The starting design is a nanobody against a heme-binding protein from Pseudomonadota. Its CDR3 loop lies against a helix and a glycine-rich loop of the target, while CDR2 covers a neighbouring patch. All structures and binding outcomes here are computed, with no experimental support.

Target: MRVLMRQSAFALILSGLATPGALAAGSHLVSSQKLDWETATKLASEAVRICAAQGYSVTAAVVDPSGHQQAVVKGDTVPLQSLSVSYRKAYTAFSYGQAFDKNTTSELINAKLAGPENGALNTIPEVLFVPGGVTLRKADHRVIGGLGVSGAPGGDKDEACAKDAVAELQGEFQ

Starting nanobody: QVQLVESGGGLVQVGGSLRLSCVVSGSTFSTALVGWYRQAPGKRREMVADIFSSGSTVYAGSVKGRFTISRDNAKKTSYLQMNNVKPEDTGVYYCRLISSLDYWGQGTQVTVSS

Co-folded model of the target and the binder:
């Protein structure tokens, strides 16, 4: 009989919780993924660049799964309110894109999430049901954040810039 | 150069009706969230009604059943029909447009007299 086997078994159990995370069954913790800051910044920059190529100065904001801004890129001449509007579009696309399996704030509007049955949602300061937000998804379709754009001559044009930026960088969302 | 021009404010007797209009220029209107807000003397600005691009509407509890928000996308115009007005409806009414940016009109005064 060896006492070392019991100590090695306890150490292996603790090591199993600290190593290949898929093996942490019974921990009552879950993992979530988000873009790293370099990729989030690149995505926001690309949305600004795509809109700029069309003559639009915009702000792009990326939110992570905490619902907070992770990256913000403000174009050179876009007005100050684009900072709050881009954030609110990104937040809305993230939070309700996940809850209702939608990919854009336009799709959320068309699903009547802004209707009387959901009137309390409009009291949430971060919520904005206006085109220009895109839900960020991994290849397995899990939501990892949101992208919002503000400053083009219409929320539909904001959303087009956001969708094009996501499409260009989608290969980096594994 | 987005402009929001409110009109239709003025004096109205208790129990009367008034229709406010907001004409929008310089922005895409059809995809925008359009709202009416008000500020009574000594109070904070409060939401009265919102109309989304889908046509769905939301009202403050204090005006539900008495006020109706509508929009005419062809005319880039939002309306607030105020029926059965009460003294507490007195205030400055502001049009709000959220499209790519967040815009406010100059406000129009509504005064409910007995």
């Amino acid at each position: 009989m060896r006492v070392l086997m019991r100590q090695s078994a306890f150490a292996l159990i603790l090591s199993g919780l600290a190593t290949p995370g898929a093996l942490a069954a019974g921990s009552h913790l879950v993992s979530s993924q988000k873009l790293d800051w370099e990729t989030a910044t690149k995505l926001a920059s690309e949305a600004v660049r795509i809109c700029a190529a069309q003559g639009y100065s915009v702000t792009a904001a990326v939110v992570d799964p905490s619902g907070h801004q992770q990256a913000v890129v403000k174009g050179d001449t876009v007005p100050l309110q684009s900072l709050s509007v881009s954030y609110r579009k990104a937040y809305t696309a993230f939070s309700y894109g996940q809850a209702f399996d939608k990919n854009t704030t336009s799709e959320l509007i068309n699903a009547k999430l802004a209707g009387p049955e959901n009137g309390a949602l409009n009291t949430i300061p971060e919520v904005l049901f206006v085109p220009g937000g895109v839900t960020l998804r991994k290849a397995d379709h899990r939501v990892i954040g949101g992208l919002g754009v503000s400053g083009a001559p219409g929320g539909d044009k904001d959303e087009a810039c956001a969708k094009d930026a996501v499409a260009e960088l989608q290969g980096e969302f594994q | 150069q987005v402009q929001l021009v409110e009109s239709g404010g003025g004096l109205v007797q208790v129990g009367g009706s008034l229709r406010l209009s907001c004409v929008v220029s310089g922005s895409t209107f059809s995809t925008a969230l359009v709202g009416w807000y008000r500020q009574a003397p000594g109070k904070r600005r409060e939401m009265v009604a919102d109309i989304f691009s889908s046509g769905s509407t939301v009202y403050a509890g204090s005006v539900k059943g008495r006020f109706t928000i509508s929009r005419d996308n062809a005319k880039k115009t939002s309306y607030l029909q105020m029926n059965n007005v009460k003294p507490e409806d007195t205030g400055v009414y502001y049009c709000r447009l959220i499209s790519s940016l967040d815009y406010w009109g100059q406000g129009t005064q509504v005064t409910v007299s007995s």

Numbering runs sequentially along each chain, without an antibody scheme. In CDR3, binder Ser100 hydrogen-bonds to target Ser150, Gly151, Ala152 and Asp158, with the binder's hydrophobic Ile98 and Leu101 nearby. Each step modifies the baseline, the best nanobody so far.

## Step 1: Position 33

The substitution p.Leu33Arg puts a charge on a CDR1 residue that rests against target Val130. It is predicted to impair binding. The nanobody adopts another pose, with the arginine forming salt bridges to target Glu46 and Glu168, perhaps because charge suits the original hydrophobic spot poorly.

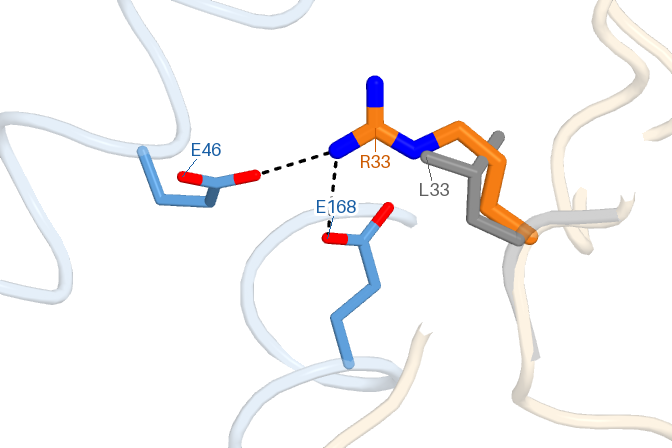
Here p.Leu33Arg appears with target Glu46 and Glu168, the old binder overlaid on the new pose (old side chain gray, new orange, target blue). Only one of the repeated predictions is pictured each time, with dashes for its possible hydrogen bonds; a bond that most other predictions lack is treated as absent in the text.

## Step 2: Positions 53 and 57

In CDR2, p.Ser53Arg and p.Thr57Val replace residues that graze target Ile109 and Gly115/Pro116, respectively. The modelled interface deteriorates. No reliable pose emerges, so contacts cannot explain why.

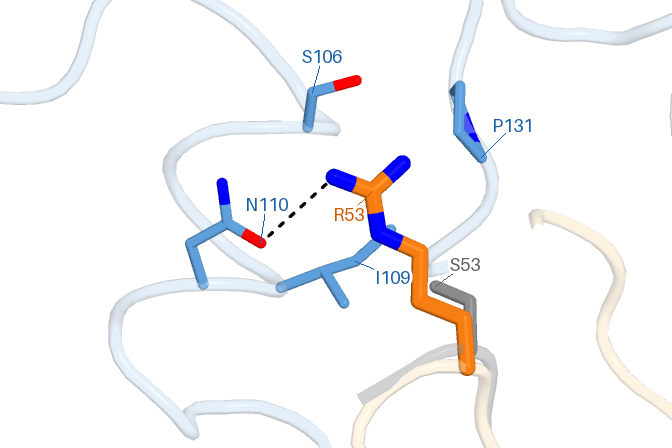
The p.Ser53Arg site is shown with target Ser106, Ile109, Asn110 and Pro131.

## Step 3: Position 28

With p.Thr28Leu, CDR1 exchanges a threonine that touches target Gly154 and hydrogen-bonds to the Pro153 backbone. Predicted binding diminishes. Leucine reaches target Asp156 but cannot make that bond, a plausible cost. Binder Ser100 also loses its bond to target Asp158.

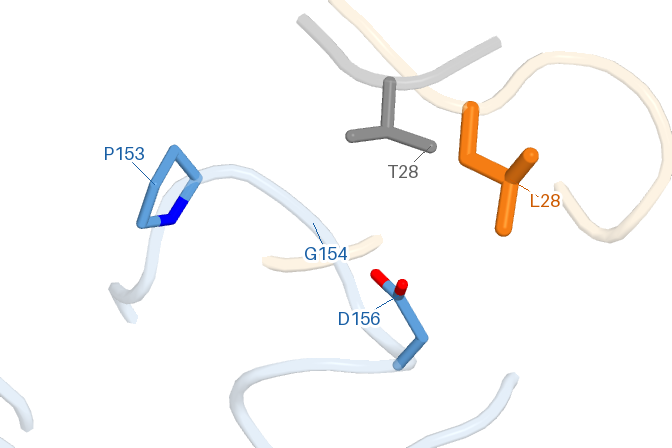
Target Pro153, Gly154 and Asp156 accompany p.Thr28Leu.

## Step 4: Positions 57 and 98

Here p.Thr57Leu alters a marginal contact, and p.Ile98Val shortens a side chain lying against target Leu128 and Val130. The pair is predicted to impair binding. Binder positions 98 and 33 both lose target Val130, suggesting looser hydrophobic packing, though neither substitution is isolated.

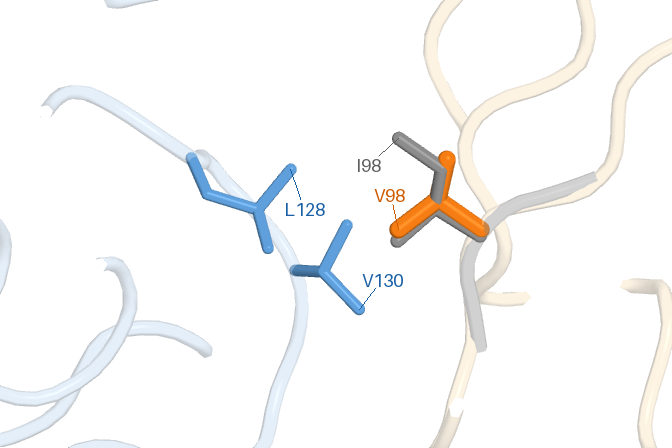
The p.Ile98Val site is drawn with target Leu128 and Val130.

## Step 5: Position 31

The substitution p.Thr31Val removes a hydroxyl from a CDR1 residue skimming target Val130, Pro131, Gly155 and Asp156. Predicted binding is essentially unchanged, and the baseline stays. Valine settles against target Asp156, probably tolerated because it resembles threonine in shape.

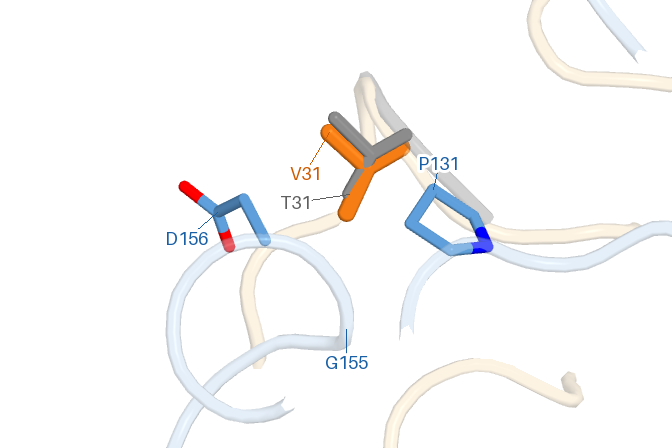
Target Pro131, Gly155 and Asp156 appear with p.Thr31Val.

## Step 6: Position 101

Next, p.Leu101Asp replaces the leucine nestled among target Pro79, Gln81, Ser82 and Gly151. The modelled interface deteriorates sharply. No dependable pose remains, likely because aspartate offers less nonpolar surface and is costly to bury.

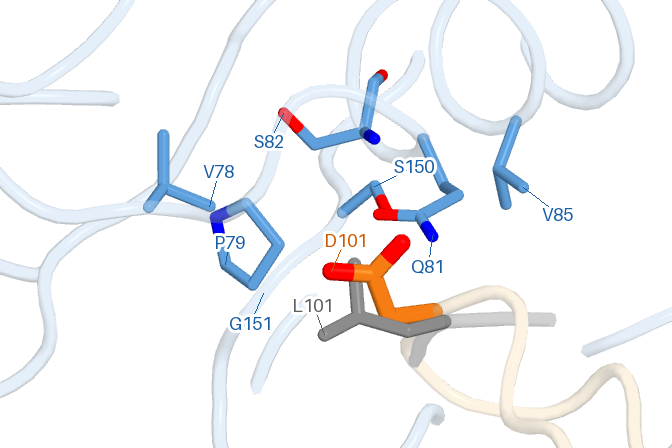
This view shows p.Leu101Asp with target Pro79, Gln81, Ser82 and Gly151.

## Step 7: Positions 58, 100 and 102

This step combines p.Val58Phe, p.Ser100Val and p.Asp102Asn. Binder Val58 touches target Gly119, the serine holds the hydrogen-bond network, and the aspartate's backbone bonds to target Gln81. Predicted binding falls steeply, leaving no trustworthy pose. Losing the serine hydroxyl is one possible cause.

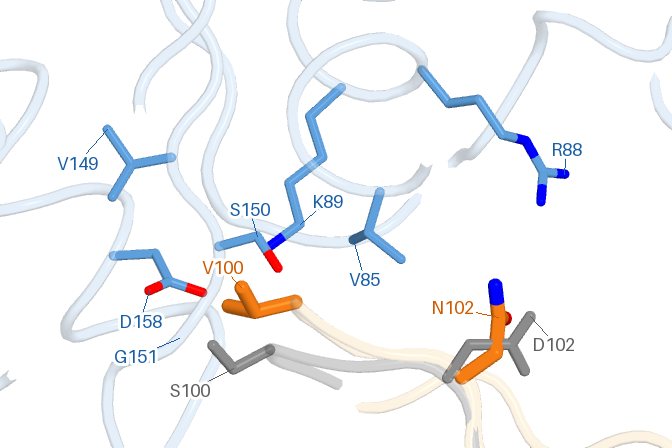
Overlaid on the baseline pose, p.Ser100Val and p.Asp102Asn appear with target Arg88, Ser150, Gly151 and Asp158.

## Step 8: Positions 53 and 98

Now p.Ser53Tyr, at the edge of target Ile109, joins p.Ile98Val, beside target Leu128 and Val130. Together they are predicted to impair binding severely. The pose is uncertain, although both variants enlarging binder Ser53 fare poorly, hinting at limited room.

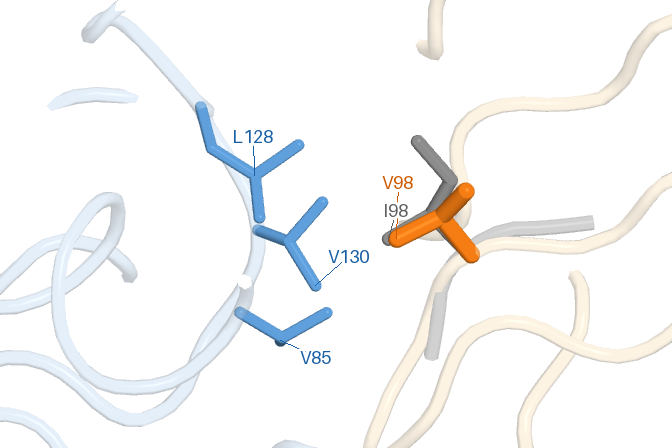
Target Val85, Leu128 and Val130 are drawn with p.Ile98Val.

## Step 9: Position 56

The substitution p.Ser56Leu enlarges a residue that brushes target Ala114 and Gly115. It is predicted to diminish binding. Leucine meets target Pro116, but binder Leu33 and Ile98 lose target Val130, so the local gain may disturb packing elsewhere.

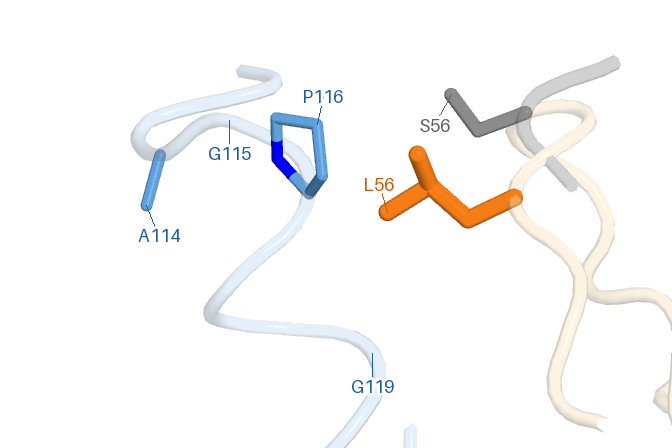
Here p.Ser56Leu appears with target Ala114, Gly115 and Pro116.

## Step 10: Position 100

On its own, p.Ser100His replaces the serine bonded to the target's glycine-rich loop and Asp158. The modelled interface deteriorates greatly, with no convincing pose. The ring is probably too large for a site that accommodates a hydroxyl.

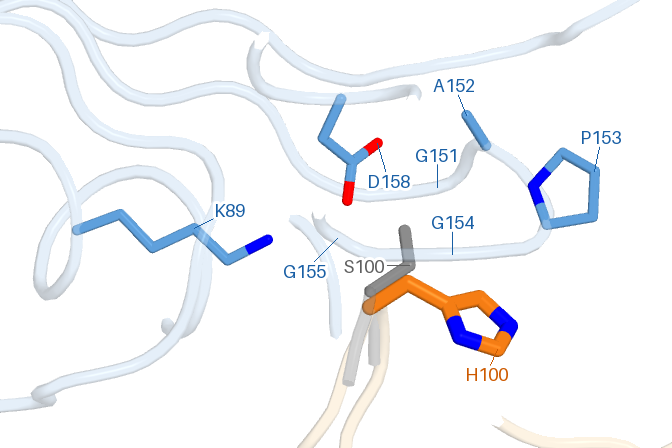
The p.Ser100His site is shown with target Lys89, Gly151, Gly154 and Asp158.

## Step 11: Positions 58, 100 and 102

The substitutions p.Val58Ile, p.Ser100Tyr and p.Asp102Asn revisit contacts with the target's Gly119, glycine-rich loop and Gln81. They are predicted to diminish binding drastically. The nanobody cannot be placed reliably, consistent with crowding at its position 100, though the other changes may contribute.

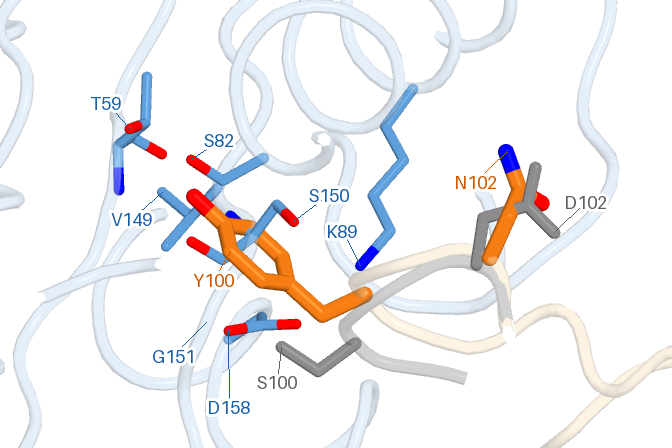
Overlaid on the baseline pose, p.Ser100Tyr and p.Asp102Asn appear with target Ser82, Lys89, Ser150 and Asp158.

## Step 12: Positions 99 and 102

Here p.Ser99Tyr replaces a serine lightly touching target Lys89, Val130, Pro131, Gly155 and Asp158, while p.Asp102Gln changes the partner of target Gln81. Predicted binding is heavily impaired. Without a credible pose, crowding by tyrosine is only a guess.

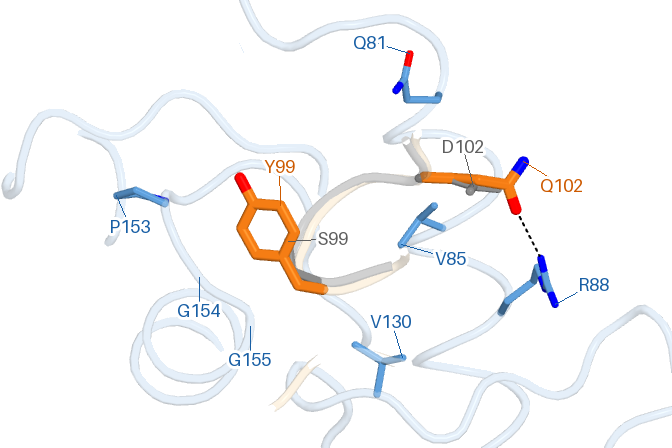
Target Gln81, Arg88, Val130 and Gly155 accompany p.Ser99Tyr and p.Asp102Gln.

## Step 13: Positions 52, 58 and 100

The substitution p.Phe52Leu removes a ring lying against target Ala114, Asn122 and Phe129, alongside p.Val58Thr by target Gly119 and p.Ser100His at the glycine-rich loop. The modelled interface deteriorates severely, and the pose is unresolved. Judging from step 10, histidine alone could account for this.

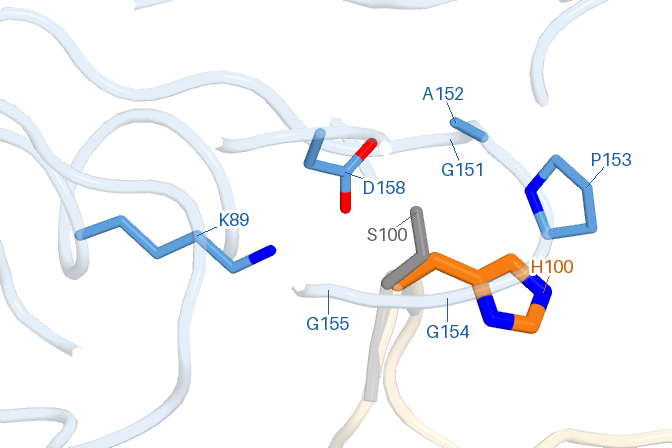
This view shows p.Ser100His with target Gly151, Ala152 and Asp158.

## Step 14: Position 99

With p.Ser99Asp, a carboxylate replaces the hydroxyl sitting loosely near target Lys89 and Gly155. This is predicted to boost binding and becomes the baseline. Aspartate contacts target Gly154 and hydrogen-bonds to the Gly155 backbone, while its own backbone bonds to target Lys89. These gains apparently outweigh losses that include the bond from binder Ser100 to target Asp158.

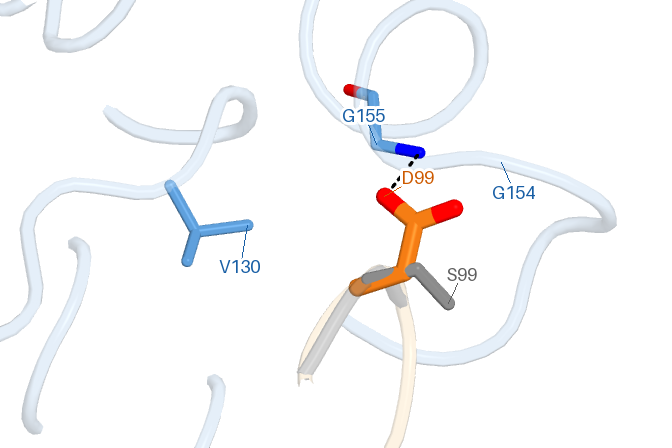
The p.Ser99Asp site is drawn with target Val130, Gly154 and Gly155.

## Step 15: Positions 52 and 54

Next, p.Phe52Ile replaces the ring against target Ala114, Asn122 and Phe129, and p.Ser54Asn alters a contact with target Ile109 and Lys112. The modelled interface improves, and both are kept. Isoleucine makes only light contact, but asparagine bonds to the target's Ile109 backbone, and binder Ser56 to the target's Ala114 backbone. Removing the ring may let CDR2 settle into these bonds.

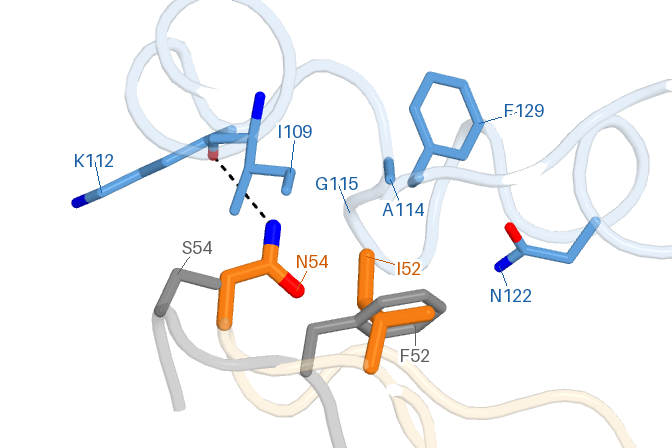
Target Ile109, Ala114, Asn122 and Phe129 appear with p.Phe52Ile and p.Ser54Asn.

## Step 16: Positions 52 and 58

The reversion p.Ile52Phe replaces that lightly engaged isoleucine, while p.Val58Asn changes a valine resting on target Gly119 and Asn122. Predicted binding diminishes. The ring regains its contacts and asparagine bonds to the target's Ala114 backbone, but binder Ser56 loses its own bond there. Either substitution could be unsettling CDR2.

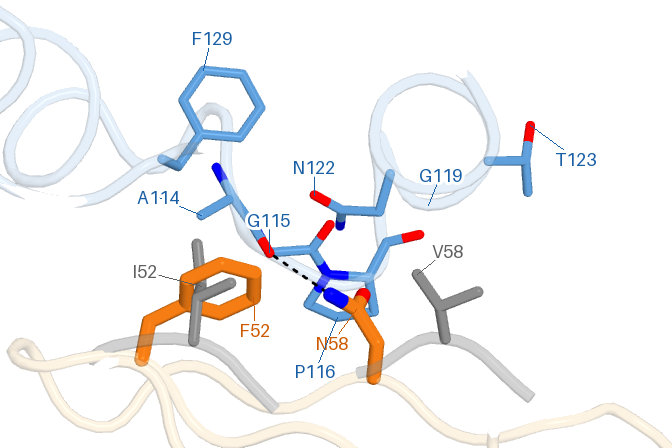
Here p.Ile52Phe and p.Val58Asn appear with target Ala114, Gly119, Asn122 and Phe129.

## Step 17: Positions 56, 58 and 101

This step applies p.Ser56Asn at the target's Ala114/Gly115 backbone, p.Val58Thr at its Gly119 and Asn122, and p.Leu101Val at its Pro79, Ser82 and Gly151. The combination is predicted to impair binding greatly. Both new CDR2 residues form hydrogen bonds, but binder Val101 misses target Gly151 and binder Ser100 loses target Gly154. Looser CDR3 packing may contribute, though these modest changes hardly explain so large a drop.

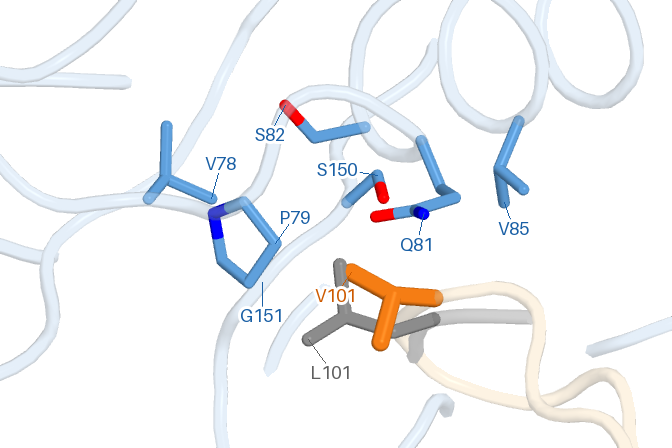
The p.Leu101Val site is shown with target Pro79, Ser82 and Gly151.

## Step 18: Positions 50, 56 and 57

The substitutions p.Asp50Asn and p.Thr57His change residues lacking stable target contacts, and p.Ser56Thr adds a methyl beside target Ala114 and Gly115. They are predicted to improve binding, and all enter the baseline. Binder Asn50 bonds to the target's Asn122 backbone, threonine keeps the bond to target Ala114 while adding packing, and histidine merely grazes target Gly119. Unlike aspartate, asparagine can donate a hydrogen bond to a carbonyl, which may help, but no substitution is isolated.

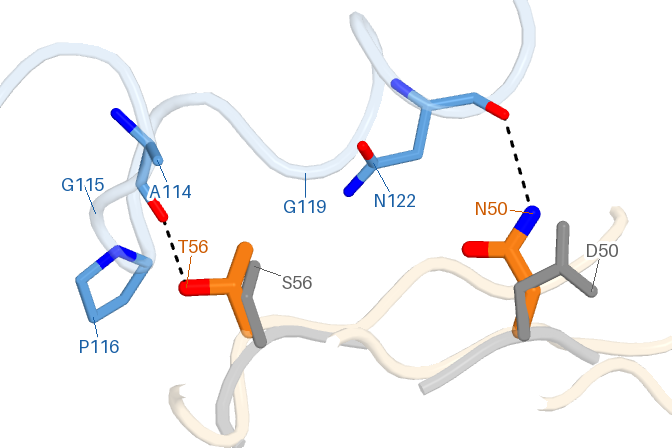
Target Ala114, Gly115 and Asn122 accompany p.Asp50Asn and p.Ser56Thr.

## The resulting design

The best design comes from step 18 and carries p.Asp50Asn, p.Phe52Ile, p.Ser54Asn, p.Ser56Thr, p.Thr57His and p.Ser99Asp. Its interface is confidently modelled, and its predicted binding is far better than at the start.

Final nanobody: QVQLVESGGGLVQVGGSLRLSCVVSGSTFSTALVGWYRQAPGKRREMVANIISNGTHVYAGSVKGRFTISRDNAKKTSYLQMNNVKPEDTGVYYCRLIDSLDYWGQGTQVTVSS

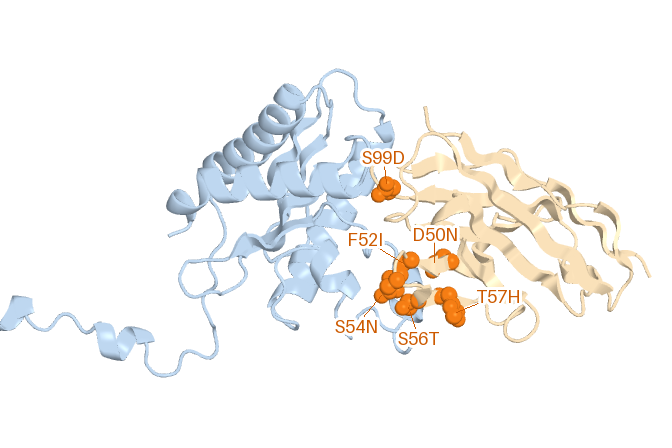
The final complex shows the target in pale blue and the binder in pale orange, with changed side chains as orange spheres.

The predictions favor a CDR3 with short polar side chains, Asp99 and Ser100, bonding to the backbone of the target's glycine-rich loop. Hydrophobic residues flank them: binder Ile98 against target Leu128, and binder Leu101 against target Pro79, Ser82 and Gly151. In CDR2, they favor Asn50, Asn54 and Thr56 as partners for the target backbone at Asn122, Ile109 and Ala114, with binder Ile52 and Val58 supplying compact packing.

They argue against bulk at binder position 100, arginine at 33, aspartate at 101, and leucine at 28 or 56. Shortening binder Ile98 or Leu101 and enlarging Ser53 also look unfavorable, although that evidence comes only from combined substitutions.